The target is the hydrogenase maturation nickel metallochaperone HypA from a Euryarchaeota archaeon: MYKIATEEMAVVAIRNVFAKHRTIASQRLLKSLVDKEMEEGGEPYKIAEKRLRFLTLDNGIATVLIEYRESETKRAISMCPVCGARLKRARNMTVFGGTVTLGYNCPSCGYNTGARRRVPVKYTFIRRK

The starting antibody Fv, with heavy (HC) and light (LC) chains each numbered sequentially, is: VH: EVKLQQSGAELVKPGASVKLSCTASGFTITNFAMHWVKQRPGQGLEWIGRIVPEYGDIKYDPKFQGKATITVDMYSNIAYLRLTSLTSEDTAVYYCGRREIPYDIDLWGAGTTVTVSS VL: DIELTQSPSSVPVTLGESVSISCRSSTSLDFEDFPTLLYWFLQRPGQSPQLLIYYVSDRFSGVSDRFSGSGSGTDFTLRISRVEAGDFGVYYCLQRQIGTLTFGSGTKLEIK

The predicted pose of the binder on its target:
């Protein structure tokens, strides 16, 4: 039986993991390392992947490189699926003075739709220094 | 446009309670840290607490434990601050704020003035 | 429990001069080589605070390069070069420690 990690326990564990690793190539691997770190403290705590990503970013511990695949449907979204910030329209001027929409990006975390909605498929965490 | 709209000024009696609202537009509060900050007339800023709605992660400054309660309505996209057992020391402007990573409180409401008078 | 003490509490400044504002923490804000979560805000008269600097020295979007932050450990500084009329108000430092925040005592920048 295990408990849900407190914010404090999780952040300490995340820092300890990134004290040992400069790059963690997947969210699943990061969760495995962080869960183990909390278990080695003698407590049966776990943390969900999305909350783990949030706390890692929220505390300035690492940045994230996001790999995507394009959605097969062109569904408009207005909010970043990674961090919840409002997506910002990317535009460019045409030769004739008009504008076109190139896609949408998240100013907070770097998520980008491109011309079609992109689906995150891999998160690589890089320790901030 | 991204903004925080705060409720109007409050004139209240000592001992009463008040509930202040902060409505977000242009973003969804679910994944953000939503903060409350107090500023007494002519004084500095005091952090009250914050909530991260999706995870239920709530923290208060110890000074406000028992005085303040932070809640959210994710359906309506509103953050609330409830203050109880009001005294003259609670007379202040109360700001709500949102944190966008990697910054800190980078979006502020205009503040709600609470005046506690007998 | 972290306290942030700013000095001076008030400073009169002539337009075009440079000024430095100090923020001292009761305990070191550094943890190994992770970013130090120390921030600077300006509150102009009658307005809400606005973010200027994050992570000790990084300027927020749209903030003039006349503003620069520096420091480590317990001692942090905001420098304002060539002070302009829009720079007057109260400056606050802020630190973040695992979901909790502490504001500094404030420094009022006034026209001399």

Every structure and binding outcome here is a prediction from a modelled interface, not a measurement.

## Trial 1

If the starting design, our first reference, carried HC I101Y and LC G99S, would it lose grip?

Result: Yes, its predicted grip loosens sharply. HC Ile101 rests against target Phe54, Leu57 and Asp58, where tyrosine may be too bulky. The variant cannot be placed reliably, however, and either substitution could be responsible.

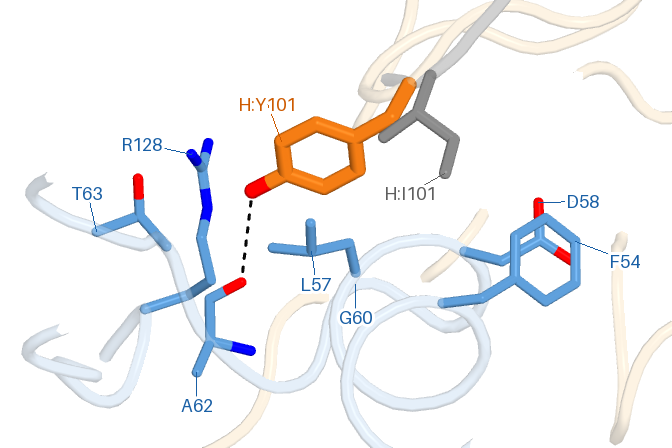
HC I101Y by target Phe54, Leu57 and Asp58, with the old side chain gray, the new orange and target residues blue. Only one of the repeated predictions is pictured each time, with dashes for its possible hydrogen bonds; only those that persist from model to model count as bonds in the text.

## Trial 2

Are HC R50Y and LC F34K together enhancing, neutral or detrimental for affinity?

Result: Predicted neutral, so the reference stays. HC Tyr50 replaces a salt bridge to target Glu7 with a hydrogen bond. LC Lys34 loses the ring's contacts with target Phe18 and Arg127 and puts positive charge beside Arg15. These apparent costs leave the tie unexplained.

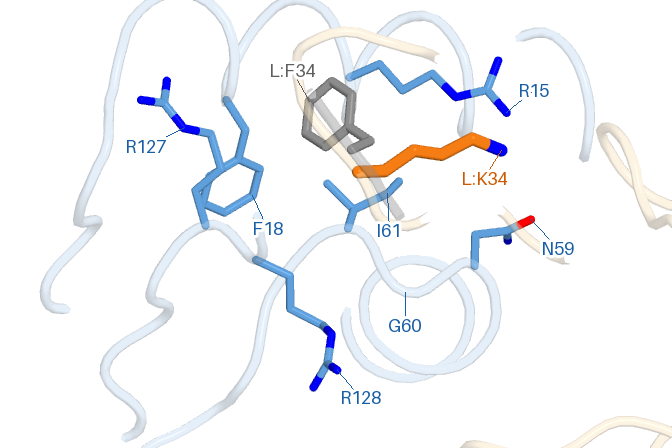
LC F34K by target Arg15, Phe18, Ile61 and Arg127.

## Trial 3

Can you tell whether HC I101G with LC R96S damages the interface?

Result: Yes, predicted binding suffers badly. No dependable pose emerges. Glycine removes the side chain lying against target Phe54 and Leu57, while serine cannot keep the salt bridge to target Asp58. Either loss could matter.

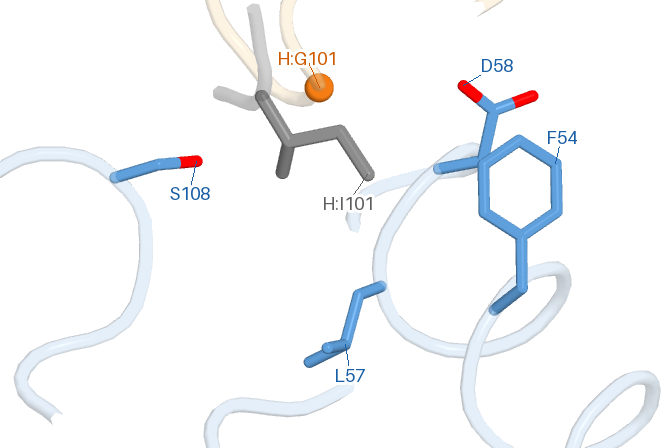
HC I101G, laid onto the earlier pose, by target Phe54, Leu57 and Asp58.

## Trial 4

If HC I101V were made, would the binder lose grip?

Result: Yes, its modelled grip loosens. Valine, one carbon smaller, still touches target Leu57 and Asp58 but loses Phe54 and the backbone hydrogen bond to Ser108. The salt bridge from LC Arg96 also goes. Valine probably underfills the site.

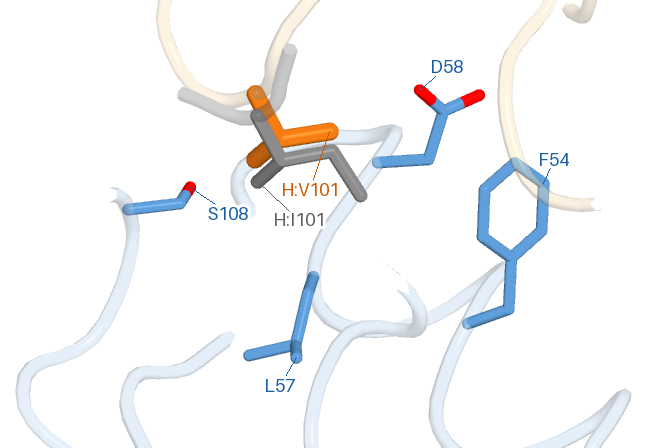
HC I101V by target Phe54, Leu57, Asp58 and Ser108.

## Trial 5

How would you classify LC R96K: enhancing, neutral or detrimental?

Result: Predicted enhancing, and this variant becomes the reference. Lysine keeps the salt bridge to target Asp58 and hydrogen-bonds to its backbone, while HC Arg99 loses its own bond to that backbone. Lysine's compact charged tip may fit better here.

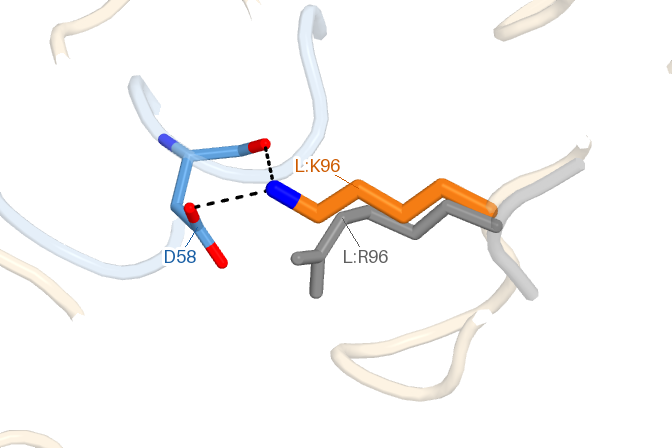
LC R96K beside target Asp58.

## Trial 6

Do HC V52E and HC D106N together damage the interface?

Result: No, predicted binding benefits greatly, and both join the reference. HC Glu52 exchanges valine's contact with target Phe54 for a salt bridge to Arg51, despite lying near acidic Glu7. HC Asn106 makes a backbone hydrogen bond to target Arg86, where aspartate had no lasting contact.

The pose also shifts, bringing HC Val2 against target Arg86 and HC Asn31 against target Lys50. Neither substitution can take sole credit.

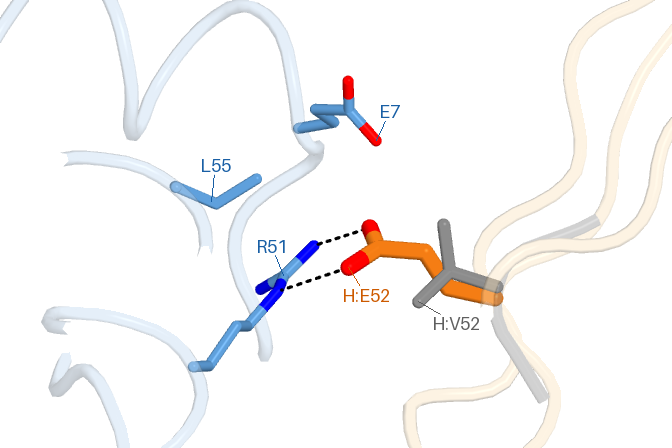
HC V52E by target Glu7, Arg51 and Leu55, with the old binder laid onto the new pose.

## Trial 7

Would an HC Y55R variant lose grip?

Result: Yes, its predicted grip loosens greatly. Tyrosine lies against target Arg51 and hydrogen-bonds to its backbone. Arginine keeps the contact but loses the bond, and the pose shifts. Repulsion between the two positive side chains is a plausible cause.

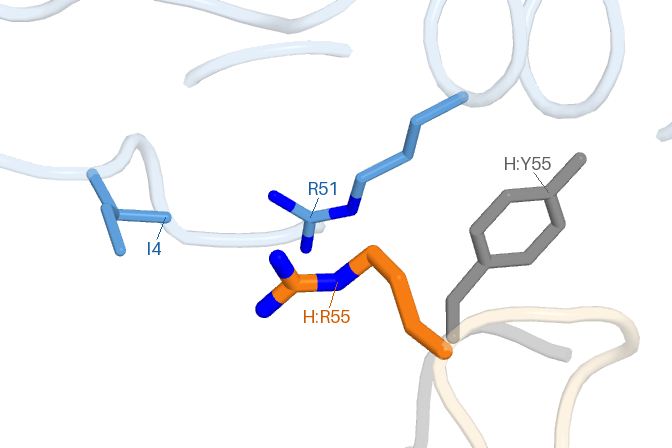
HC Y55R by target Ile4 and Arg51, with the old binder laid onto the new pose.

## Trial 8

Is HC D57E with LC F31Y enhancing, neutral or detrimental?

Result: Predicted detrimental. The longer HC Glu57 gains a salt bridge to target Arg51 but gives up aspartate's contact with Thr6 and its hydrogen bond to the Glu7 backbone. LC Tyr31 rests on target Arg15, as phenylalanine does.

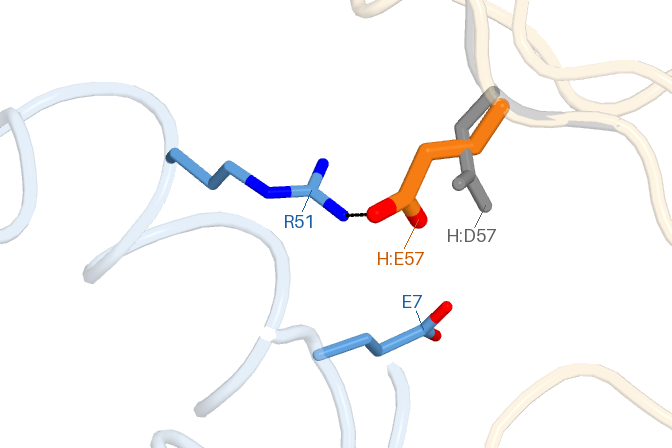
HC D57E by target Glu7 and Arg51, with the old binder laid onto the new pose.

## Trial 9

Does LC F31Y alone damage the interface?

Result: No, binding is expected to hold, and the reference is unchanged. Either ring lies against target Arg15, so the hydroxyl seems to matter little. This points to HC D57E as the likelier liability in the previous trial.

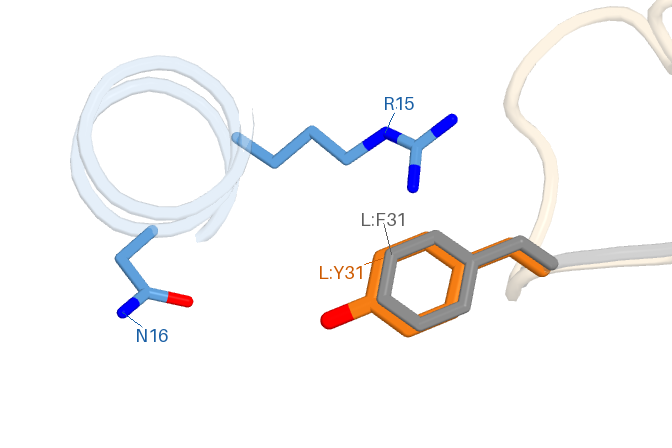
LC F31Y by target Arg15 and Asn16.

## Trial 10

If HC D57E were paired with LC L101V, would the binder lose grip?

Result: Yes, its computed grip loosens sharply. HC Glu57 now both bridges to target Arg51 and keeps the bond to the Glu7 backbone, but HC Asn31 loses target Lys50. Neither residue at LC 101 steadily touches the target. Glutamate again looks unfavorable, though the contacts do not explain the larger loss.

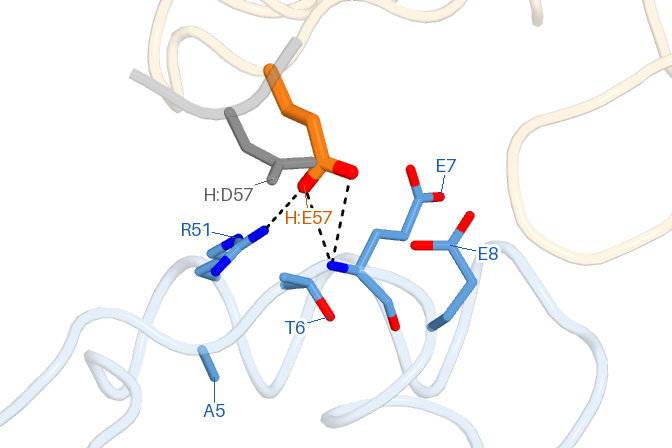
HC D57E by target Thr6, Glu7, Glu8 and Arg51.

## Trial 11

Is HC R50Q enhancing, neutral or detrimental for affinity?

Result: Predicted detrimental. Arginine forms salt bridges with target Glu7 and Glu8, whereas glutamine offers only a hydrogen bond to Glu7. Charge seems useful in this pose, although uncharged tyrosine is tolerated in trial 2, alongside another substitution and before the pose shifts.

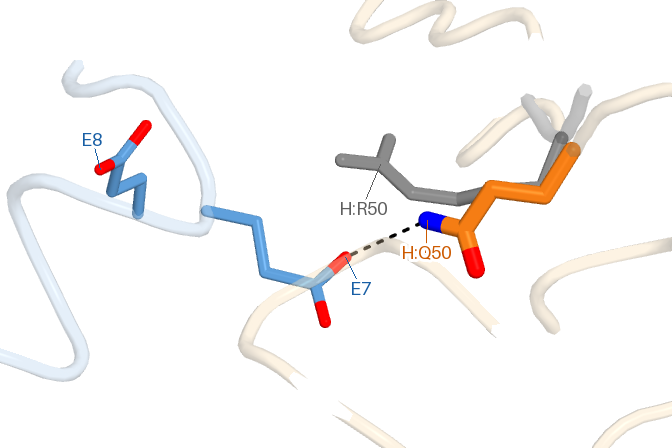
HC R50Q by target Glu7 and Glu8.

## Trial 12

Can you tell whether HC G26V with LC F34Y harms the interface?

Result: Predicted binding holds, and neither is carried forward. HC 26 only grazes the target either way. LC Tyr34 loses target Phe18 but keeps Arg15, Ile61 and Arg127, suggesting that either ring can cover this patch.

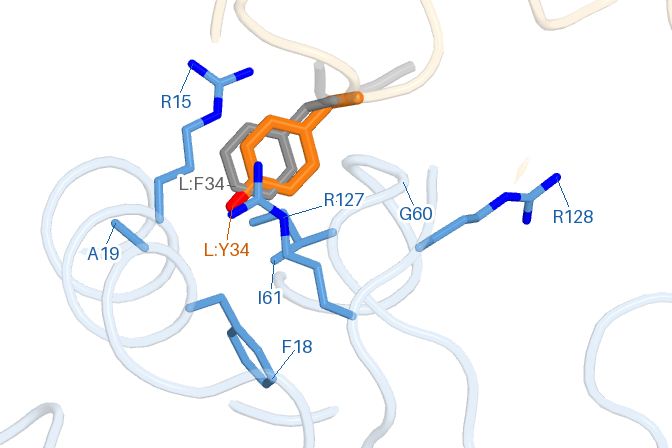
LC F34Y by target Arg15, Phe18, Ile61 and Arg127.

## Trial 13

Would the binder lose grip with HC Y55L and LC I98L?

Result: Yes, its modelled grip loosens greatly. HC Leu55 touches target Arg51 and Phe54 but lacks tyrosine's hydrogen bond to the Arg51 backbone, and the pose shifts. LC Leu98 retains contact with target Glu8 and Val11. The lost bond echoes trial 7, but either substitution may contribute.

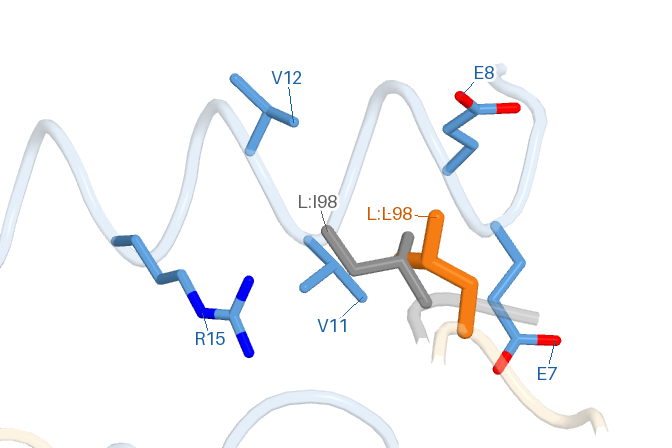
LC I98L by target Glu7, Glu8 and Val11.

## Trial 14

How would you classify HC E52K: enhancing, neutral or detrimental?

Result: Predicted strongly detrimental. Lysine pairs with target Glu7 in place of glutamate's partner, Arg51, and HC Tyr55 loses its bond to the Arg51 backbone. Engaging Arg51 apparently matters more than relieving repulsion near Glu7.

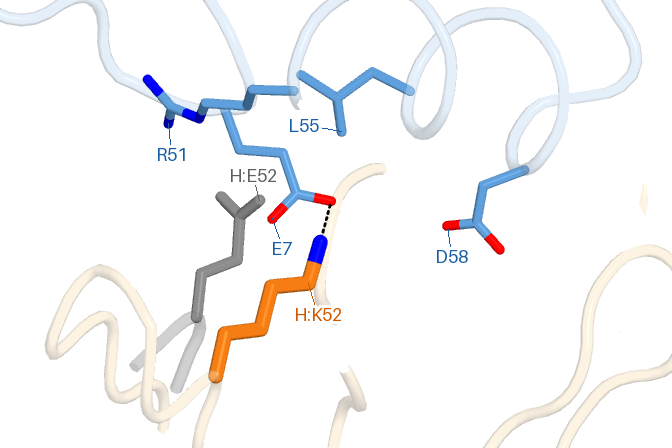
HC E52K by target Glu7, Arg51, Leu55 and Asp58.

## Trial 15

Do HC L107I and LC S61D together damage the interface?

Result: No, binding is expected to hold, and the reference stays. HC Ile107 settles against target Arg86, which leucine only brushes. LC Asp61 turns a hydrogen bond with target Lys88 into a salt bridge. Losses elsewhere, including packing on target Lys50 and Met79, may offset these gains.

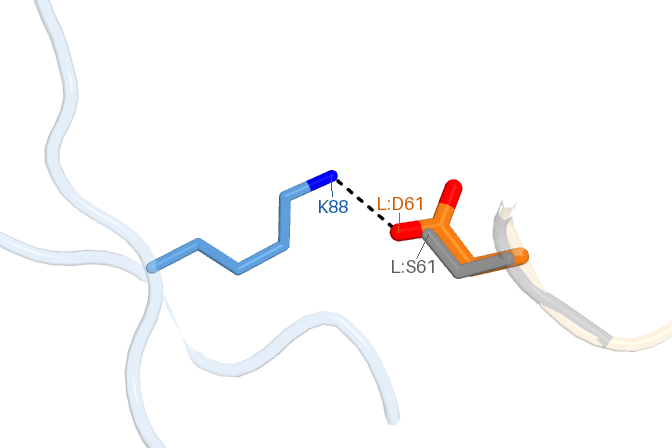
LC S61D beside target Lys88.

## Trial 16

If HC I101L were made, would the binder lose grip?

Result: Yes, its predicted grip loosens sharply. Leucine keeps the contacts with target Phe54, Leu57, Asp58 and Cys83 and the backbone hydrogen bond to Ser108, so these do not explain the drop. Its different branching may subtly reseat the binder, as HC Asn31 and HC Glu52 both lose packing.

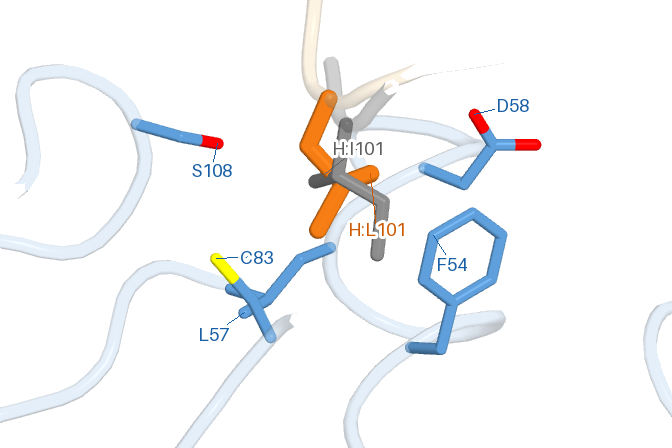
HC I101L by target Phe54, Leu57, Asp58, Cys83 and Ser108.

## What the target wants

The best design comes from trial 6, carries LC R96K, HC V52E and HC D106N, and is predicted to bind far better than the start: VH: EVKLQQSGAELVKPGASVKLSCTASGFTITNFAMHWVKQRPGQGLEWIGRIEPEYGDIKYDPKFQGKATITVDMYSNIAYLRLTSLTSEDTAVYYCGRREIPYDINLWGAGTTVTVSS VL: DIELTQSPSSVPVTLGESVSISCRSSTSLDFEDFPTLLYWFLQRPGQSPQLLIYYVSDRFSGVSDRFSGSGSGTDFTLRISRVEAGDFGVYYCLQKQIGTLTFGSGTKLEIK

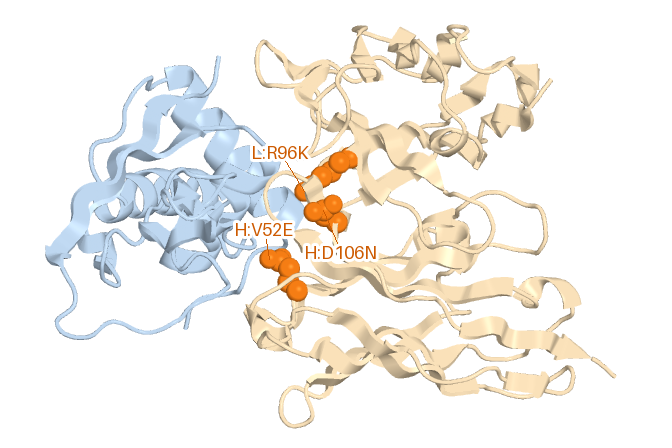
The final complex, with the target pale blue, the binder pale orange and side chains that differ from the start as orange spheres.

The predictions favor isoleucine at HC 101 against target Phe54 and Leu57, where even valine and leucine fall short. They prefer lysine to arginine at LC 96, beside target Asp58. Around target Arg51, they favor glutamate at HC 52 and a hydrogen-bonding tyrosine at HC 55. Near target Glu7 and Glu8, they favor arginine at HC 50 and probably the short aspartate at HC 57. HC Asn106 reaches target Arg86, though its separate value is untested.

LC 31 and LC 34, by target Arg15, appear more forgiving. The predictions argue against reshaping HC 101, placing positive charge at HC 52 or HC 55, and assuming that a new salt bridge outweighs the contacts it displaces.